# Fitting a nanobody to a bacterial PIN domain

How can a binder cover exposed hydrocarbon while satisfying the polar groups beside it? This site on a bacterial PIN domain-containing protein poses that problem. Its largely helical surface mixes leucine, valine and aromatic side chains with glutamine, histidine and charged residues.

Target sequence: MISVLDASALLAYLHQEPGWEAVRKAVGGGYVGAVNWSEVAQKTAHRGLDVGQVRGLLEEVGLSIVPFTSEQAETTALLWEKTRNNGLSLADRSCLALAIVRNATVFTTDRVWAELDLGLDIRVVR

Starting nanobody: QVQLVESGGGLVQVGGSLRLSCVVSGSIRSFLSMGWYRQAPGKRREMVADISIFLDTKYAGSVKGRFTISRDNAKKTSYLQMNNVKPEDTGVYYCRLTLLGDYWGQGTQVTVSS

Here is the predicted structure of the unmutated complex.
Amino acid sequence: MISVLDASALLAYLHQEPGWEAVRKAVGGGYVGAVNWSEVAQKTAHRGLDVGQVRGLLEEVGLSIVPFTSEQAETTALLWEKTRNNGLSLADRSCLALAIVRNATVFTTDRVWAELDLGLDIRVVR
Amino acid sequence: QVQLVESGGGLVQVGGSLRLSCVVSGSIRSFLSMGWYRQAPGKRREMVADISIFLDTKYAGSVKGRFTISRDNAKKTSYLQMNNVKPEDTGVYYCRLTLLGDYWGQGTQVTVSS
């Protein structure tokens, strides 16, 4: 199983919020897009914590932070029509685009994502 | 290869204070959470306190308001400040670290005497 995690899933893992155990199982060998990593890094920096240490943890447990490519950007753009009424941000759609390109299972805490008809396996971990 | 070394245990009078430390050594650079568990003779090991890499804390009800967990990520160290100790706090205190799996220290004895 190829896993892609959005920022909310990674934050649940880092905070050890409800559902973090399911994320723990997915993080090893899993992926996060650079856009979604930026969201996690921003929350880390805002709390006055060392972004490098959080990155080090995630890489230590086997998570790969992957670039946002032009192919992914095009896929992200094409997702807008299918997701416009669900309140998904650019960052949310970039996560979904990565999952499409990688044929991956998506982990998120946002139940709205379970309503999307995108041909993806979307697991809500809350 | 990864070692957790507890220190600071010993004898403390009822109502007194004690500070436990746990230092992580070896190949591990970073970790999700650190915690402290304790085990009294004839009882199950129970969670005392836990702290995430984001510094979120959890406490057992029996120690809330009396114990404080903290961590220094740069030093790979967790601290348990035990204030206003009671006889029921007597036991072996184990440091726990969480990454992909759990790692445990050998434990340090805390004995509360009157």
């Amino acid at each position: 199983m190829i896993s892609v995690l959005d920022a909310s899933a990674l934050l649940a893992y880092l905070h050890q919020e409800p559902g973090w155990e399911a994320v723990r199982k997915a993080v090893g060998g899993g992926y996060v897009g650079a856009v979604n990593w930026s969201e996690v890094a921003q929350k880390t920096a805002h709390r006055g914590l060392d972004v490098g240490q959080v990155r080090g943890l995630l890489e230590e447990v086997g998570l790969s932070i992957v670039p946002f490519t032009s192919e992914q950007a095009e896929t992200t753009a094409l997702l807008w029509e299918k997701t416009r009424n669900n309140g998904l941000s650019l960052a949310d759609r970039s996560c979904l685009a990565l999952a499409i390109v990688r044929n991956a299972t998506v982990f998120t805490t946002d139940r709205v994502w379970a309503e999307l008809d995108l041909g993806l396996d979307i697991r809500v971990v809350r | 290869q990864v070692q957790l070394v507890e220190s600071g245990g010993g004898l403390v009078q009822v109502g007194g204070s004690l500070r436990l430390s746990c230092v992580v050594s070896g190949s591990i650079r970073s970790f999700l959470s650190m915690g402290w568990y304790r085990q009294a003779p004839g009882k199950r090991r129970e969670m005392v306190a836990d702290i995430s890499i984001f510094l979120d804390t959890k406490y057992a009800g029996s120690v809330k308001g009396r114990f404080t967990i903290s961590r220094d990520n740069a030093k790979k160290t967790s601290y348990l400040q035990m204030n206003n100790v009671k006889p029921e706090d007597t036991g072996v205190y184990y440091c726990r670290l969480t990454l992909l799996g759990d790692y445990w220290g050998q434990g340090t004895q805390v004995t509360v005497s009157s």

Every structure and binding outcome here comes from computation, and none has been measured. Numbering is sequential along each chain and follows no antibody scheme. All substitutions are in the nanobody's binding loops, CDR1 to CDR3. Each variant is made from and compared with the baseline, the best design so far.

## 1. Positions 30, 56 and 99

What happens with leucine in place of Ser30, glutamate in place of Asp56 and asparagine in place of Leu99?

Result: The variant is predicted to bind much more weakly. Originally, Ser30 (CDR1) hydrogen-bonds to the backbone of target Gln53, Asp56 (CDR2) pairs with target His15 and Arg47, and Leu99 (CDR3) rests against target Glu60 and Val61. The variant cannot be placed reliably on the target, so the cause stays unresolved.

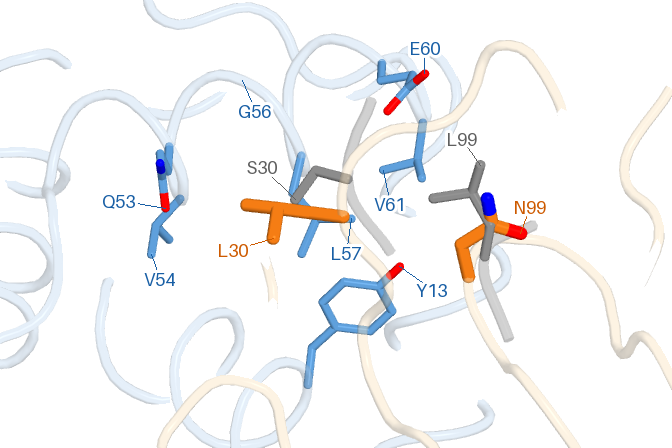
Leucine in place of Ser30 and asparagine in place of Leu99 near target Gln53, Leu57, Glu60 and Val61, with old side chains gray, new ones orange and target residues blue. In every panel, a dashed line is a polar contact in that particular model; the description keeps to bonds found in a majority of the models.

## 2. Position 99

What does histidine in place of Leu99 do?

Result: It is predicted to bind more tightly and becomes the baseline. Histidine keeps the packing against target Glu60 and Val61 and adds a hydrogen bond to Glu60, as does the backbone of binder Arg29. A polar ring plausibly suits this boundary between charge and hydrocarbon.

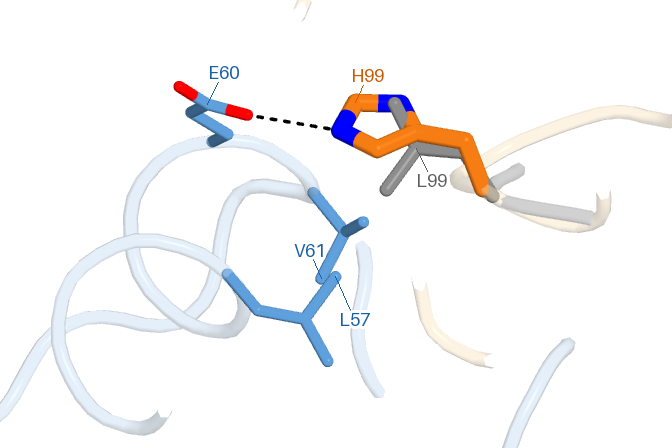
Histidine in place of Leu99, with target Leu57, Glu60 and Val61.

## 3. Positions 32 and 100

How do tyrosine in place of Leu32 and phenylalanine in place of Leu100 fare?

Result: Predicted binding is much weaker. Leu32 (CDR1) nestles among target Tyr13, Leu14, Gln16, Trp20 and Leu57, whereas tyrosine only grazes Leu57. Phe100 (CDR3) packs against target Glu60 and Val61 but loses a backbone hydrogen bond to target Arg24. Binder Ser30 also loses its contacts, suggesting that one or both rings disturb the fit.

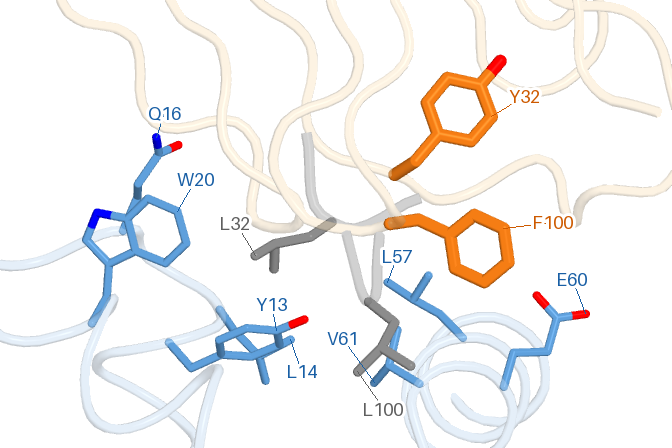
Tyrosine in place of Leu32 and phenylalanine in place of Leu100, with target Tyr13, Trp20, Leu57 and Val61.

## 4. Position 100

What about serine in place of Leu100?

Result: This variant is predicted to bind more tightly and is carried forward. Both residues touch target Val61 and hydrogen-bond through their backbone to target Arg24, so the contacts do not explain the gain.

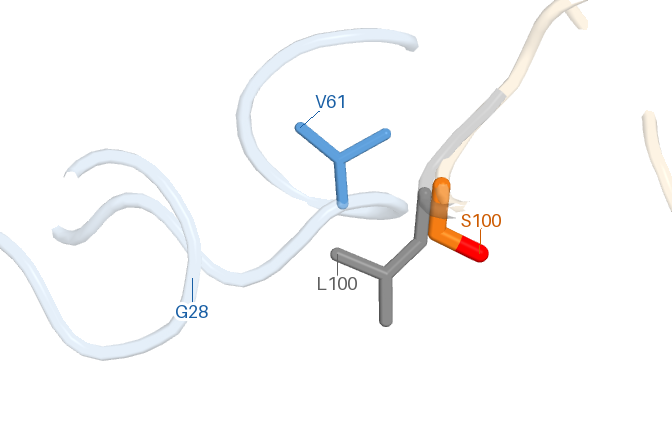
Serine in place of Leu100, with target Gly28 and Val61.

## 5. Positions 30 and 50

What follows from valine in place of Ser30 and tyrosine in place of Asp50?

Result: Predicted binding is about the same, and the baseline stands. Valine trades serine's hydrogen bond to target Gln53 for packing and still touches target Leu57. Tyr50 (CDR2) leans on target Gln16, which aspartate scarcely reaches. Gains and losses may cancel.

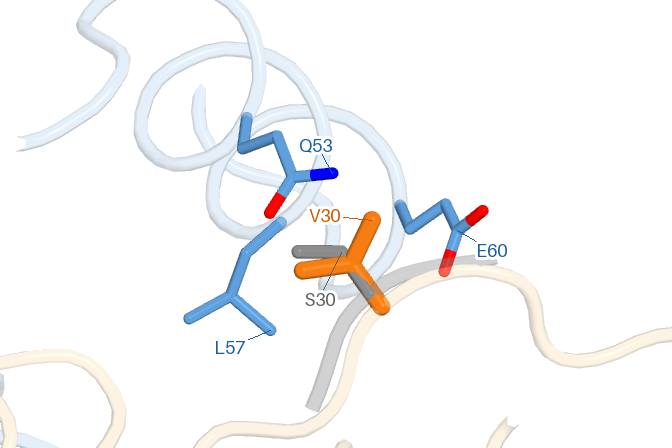
Valine in place of Ser30, with target Gln53, Leu57 and Glu60.

## 6. Position 58

Does asparagine in place of Lys58 matter?

Result: Predicted binding hardly changes, so lysine stays. Its hydrogen bond from CDR2 to the backbone of target Gln16 appears dispensable, since the shorter asparagine makes no lasting contact.

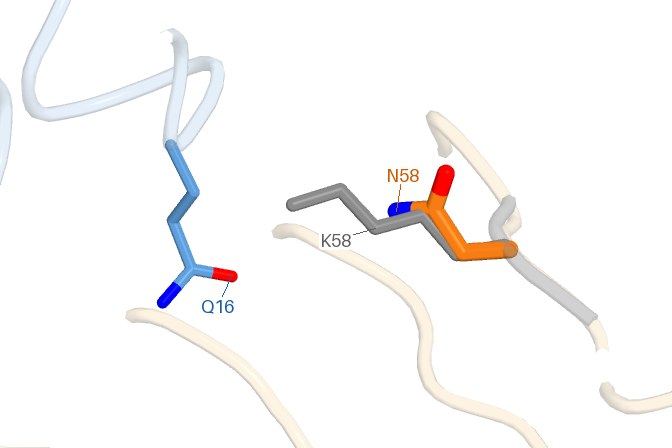
Asparagine in place of Lys58, with target Gln16.

## 7. Positions 29 and 50

What do threonine in place of Arg29 and leucine in place of Asp50 do?

Result: The pair is predicted to bind about as tightly and is not kept. In CDR1, threonine exchanges a salt bridge to target Glu60 for a hydrogen bond, preserving the backbone bond there. Leu50 loses aspartate's faint contact with target Gln16. Neither original charge seems essential.

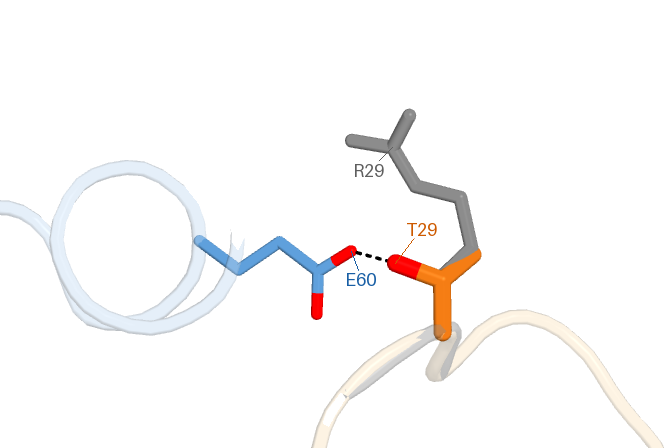
Threonine in place of Arg29, with target Glu60.

## 8. Position 53

How does phenylalanine in place of Ile53 fare?

Result: It is predicted to bind more weakly. The ring keeps this CDR2 position against target Leu14, Val54 and Leu57 and adds Gln53. However, binder Ser30 loses its hydrogen bond, and binder Leu32 and Leu55 lose packing. The extra bulk probably displaces its neighbours.

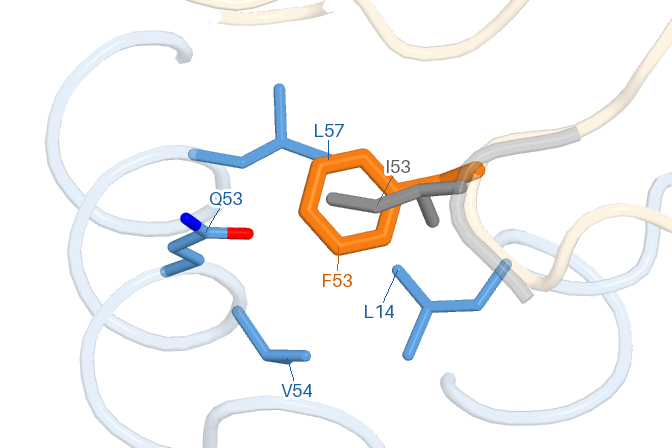
Phenylalanine in place of Ile53, with target Leu14, Gln53, Val54 and Leu57.

## 9. Position 32

What happens with isoleucine in place of Leu32?

Result: Weaker binding is predicted. Isoleucine retains target Tyr13, Leu14 and Leu57 but misses Gln16 and Trp20, while binder Ser30 and Ser100 each lose a contact. The two residues are isomers, so shape is the likely cause: isoleucine branches closer to the backbone.

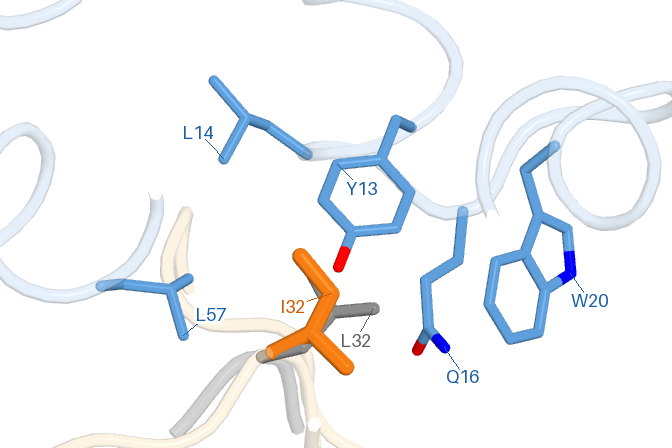
Isoleucine in place of Leu32, with target Tyr13, Leu14, Gln16, Trp20 and Leu57.

## 10. Positions 32, 54 and 100

What comes of glycine in place of Leu32, tyrosine in place of Phe54 and arginine in place of Ser100?

Result: The combination is predicted to bind more weakly. Tyr54 (CDR2) keeps phenylalanine's packing and adds hydrogen bonds to target Leu14, Val40 and Thr44. Arg100 bonds to the backbone of target Glu60 and loses the link to target Arg24. Glycine gives up nearly all of leucine's packing, a plausible but unisolated cause.

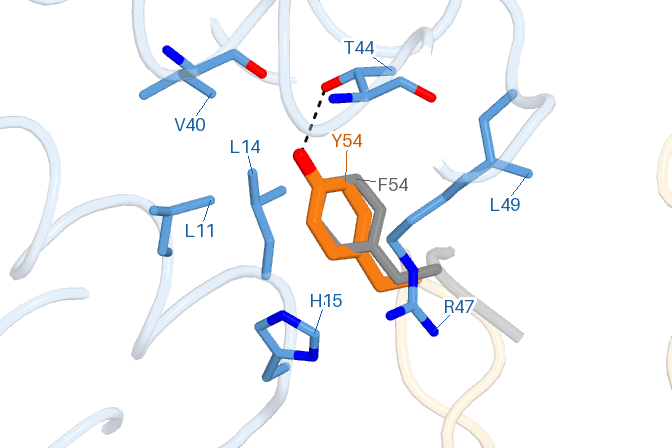
Tyrosine in place of Phe54, with target Leu14, His15, Val40, Thr44 and Arg47.

## 11. Position 102

What is the effect of alanine in place of Asp102?

Result: Predicted binding weakens. Alanine cannot replace the salt bridge from CDR3 to target Arg24, and the backbone of binder Gly101 releases that arginine too. The negative charge probably helps secure the loop.

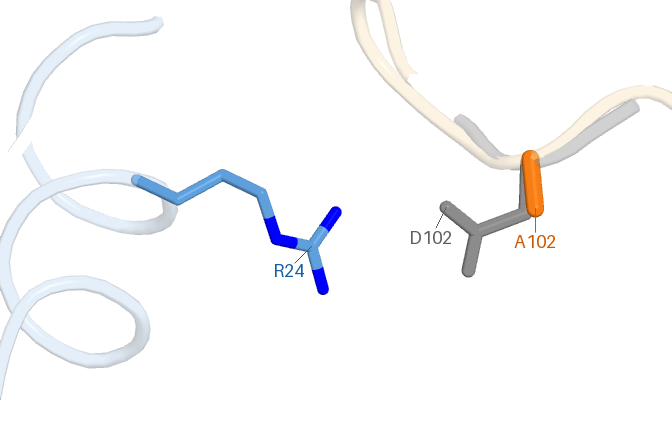
Alanine in place of Asp102, with target Arg24.

## 12. Positions 30, 98 and 99

How do arginine in place of Ser30, serine in place of Thr98 and tyrosine in place of His99 fare?

Result: Together they are predicted to bind much more weakly. Arg30 gains a salt bridge to target Glu60, and Ser98 (CDR3) hydrogen-bonds to target Arg24, which threonine only brushes. Tyr99 still packs but lacks histidine's hydrogen bonds to both residues. That loss may matter, though the three effects cannot be separated.

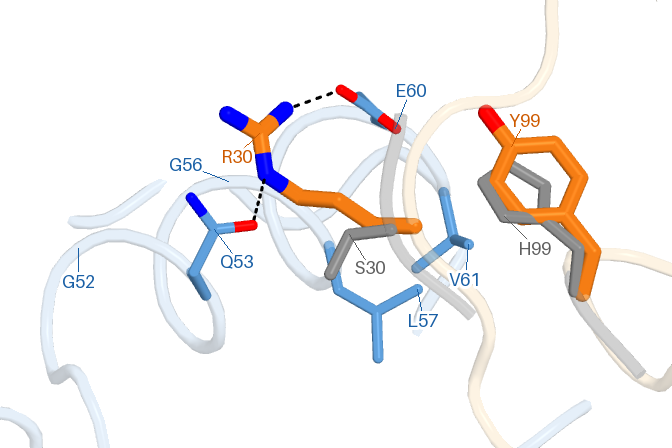
Tyrosine in place of His99 and arginine in place of Ser30, with target Gln53, Leu57, Glu60 and Val61.

## 13. Position 98

What does isoleucine in place of Thr98 change?

Result: Predicted binding stays about level, and threonine remains. Isoleucine turns glancing contacts with target Gln16, Trp20 and Arg24 into packing on Trp20, which apparently adds little.

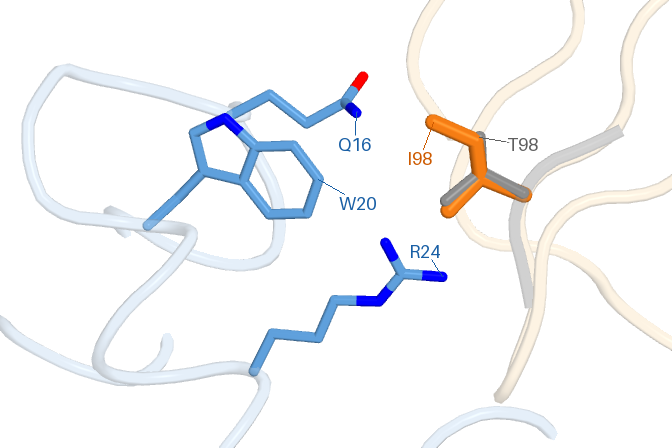
Isoleucine in place of Thr98, with target Gln16, Trp20 and Arg24.

## 14. Position 33

What about histidine in place of Ser33?

Result: The variant is predicted to bind much more weakly. Histidine keeps the hydrogen bond from CDR1 to target Gln16 and adds packing on Gln16 and Trp20, but binder Leu32 loses touch with Gln16. Crowding is possible, although the contacts do not account for so large a drop.

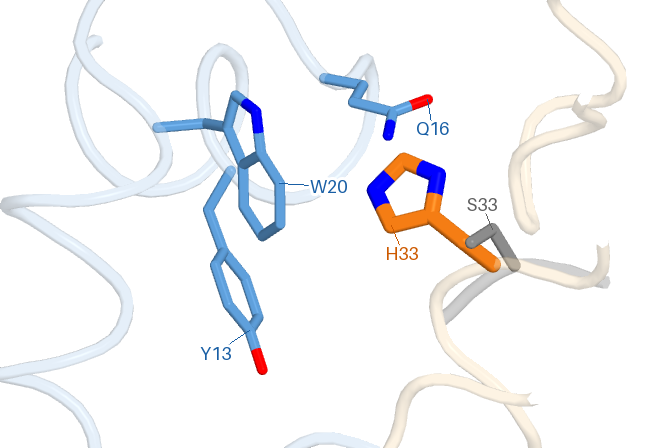
Histidine in place of Ser33, with target Tyr13, Gln16 and Trp20.

## 15. Positions 54 and 101

What happens with methionine in place of Phe54 and arginine in place of Gly101?

Result: The pair is predicted to bind more tightly and becomes the baseline. Methionine keeps phenylalanine's packing on target Leu14, His15, Thr44 and Leu49 and its backbone bond to Arg47, but no longer packs on Leu11 or Arg47. Arg101 (CDR3) loses glycine's backbone bond to target Arg24. A flexible methionine might fit more comfortably, but the contacts show no clear reason for the gain.

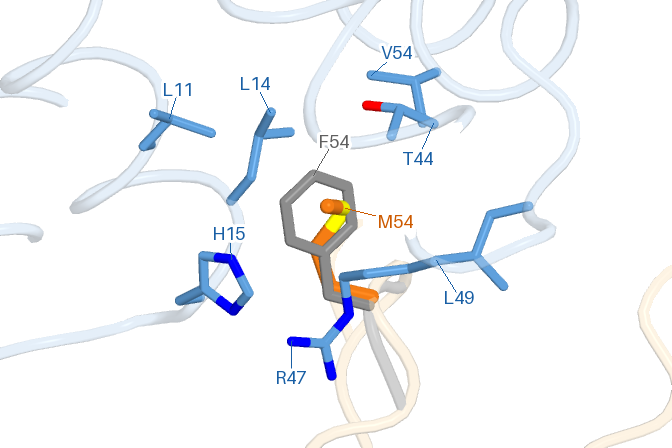
Methionine in place of Phe54, with target Leu14, His15, Thr44, Arg47 and Leu49.

## 16. Position 98

Does valine in place of Thr98 make a difference?

Result: Predicted binding is essentially unchanged, so threonine stays. In this baseline both similarly shaped residues rest on target Trp20, suggesting that the hydroxyl matters little.

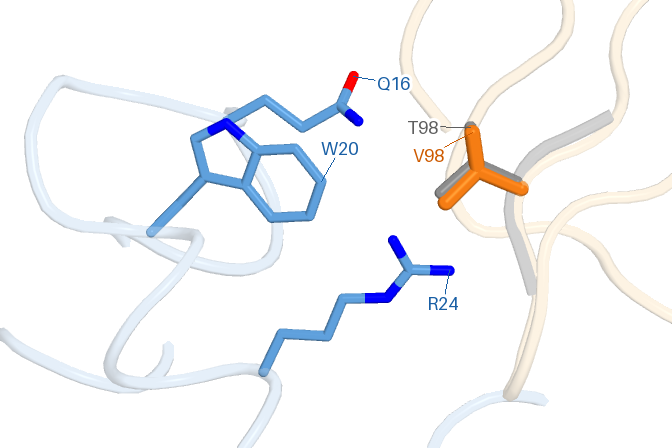
Valine in place of Thr98, with target Gln16, Trp20 and Arg24.

## 17. Position 29

How does serine in place of Arg29 fare?

Result: It is predicted to bind about as tightly and is not adopted. Serine keeps the backbone hydrogen bond to target Glu60 and adds another, while binder Ser30 loses its own. As with threonine, the backbone seems to matter more than the side chain.

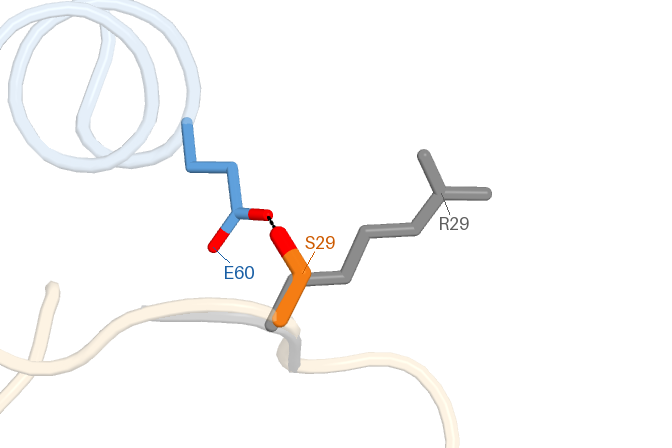
Serine in place of Arg29, with target Glu60.

## 18. Position 101

What does aspartate in place of Arg101 do?

Result: The charge reversal leaves predicted binding about the same, and arginine stays. Aspartate restores the backbone bond to target Arg24, which arginine scarcely contacts. This indifference hints that Met54 drives the gain in variant 15, though no variant isolates it.

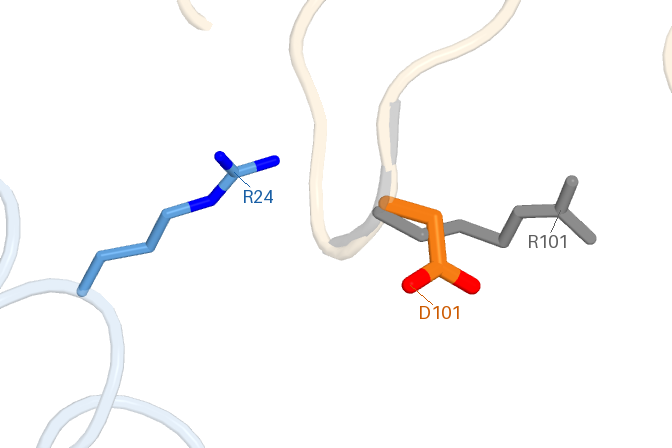
Aspartate in place of Arg101, with target Arg24.

## 19. Positions 29, 52 and 55

What follows from tyrosine in place of Arg29, asparagine in place of Ser52 and methionine in place of Leu55?

Result: Tighter binding is predicted, and all three are kept. Tyr29 preserves the backbone bond to target Glu60. In CDR2, Asn52 hydrogen-bonds to the backbone of target His15, where serine only skims Leu14 and Gln16. Met55 loosens the packing on target Leu49, and binder Met54 and Thr98 each lose a contact. The new bond may explain the gain, but the credit cannot be assigned.

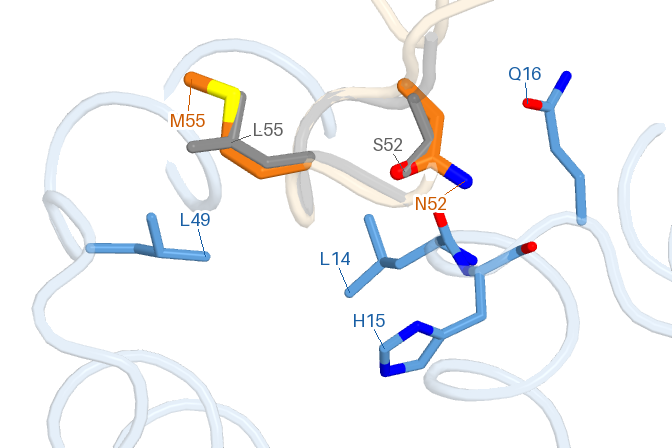
Asparagine in place of Ser52 and methionine in place of Leu55, with target Leu14, His15, Gln16 and Leu49.

## The final design

Variant 19 is the best overall. It carries Tyr29, Asn52, Met54, Met55, His99, Ser100 and Arg101, has a confidently modelled interface, and is predicted to bind much more tightly than the starting nanobody.

Final sequence: QVQLVESGGGLVQVGGSLRLSCVVSGSIYSFLSMGWYRQAPGKRREMVADINIMMDTKYAGSVKGRFTISRDNAKKTSYLQMNNVKPEDTGVYYCRLTHSRDYWGQGTQVTVSS

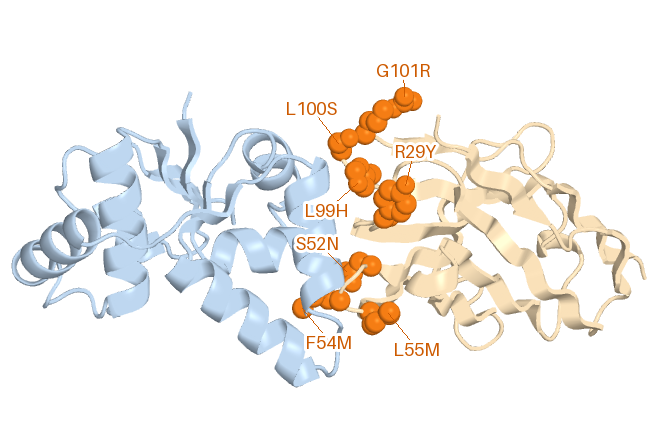
The final complex, with the target pale blue, the binder pale orange and side chains that differ from the start as orange spheres.

## What this target wants

The predictions favor a closely fitted hydrophobic centre: binder Leu32 among target Tyr13, Leu14, Trp20 and Leu57, binder Ile53 against target Val54 and Leu57, and binder Met54 against target Leu14, His15 and Leu49.

Around it, they favor polar partners: a small serine at binder position 33 for target Gln16, histidine at 99 for target Glu60, and aspartate at 102 for target Arg24. Serine is preferred to leucine at 100. Binder Asp56 and Asn52 engage target His15, and Asp56 also pairs with target Arg47, though neither is tested alone. Binder positions 29, 58, 98 and 101 tolerate the alternatives tried.

The predictions disfavor reshaping Leu32, putting bulky rings at 33 or 53, and removing the charge at 102. Extra contacts are no guarantee of tighter predicted binding, especially when neighbouring residues lose theirs.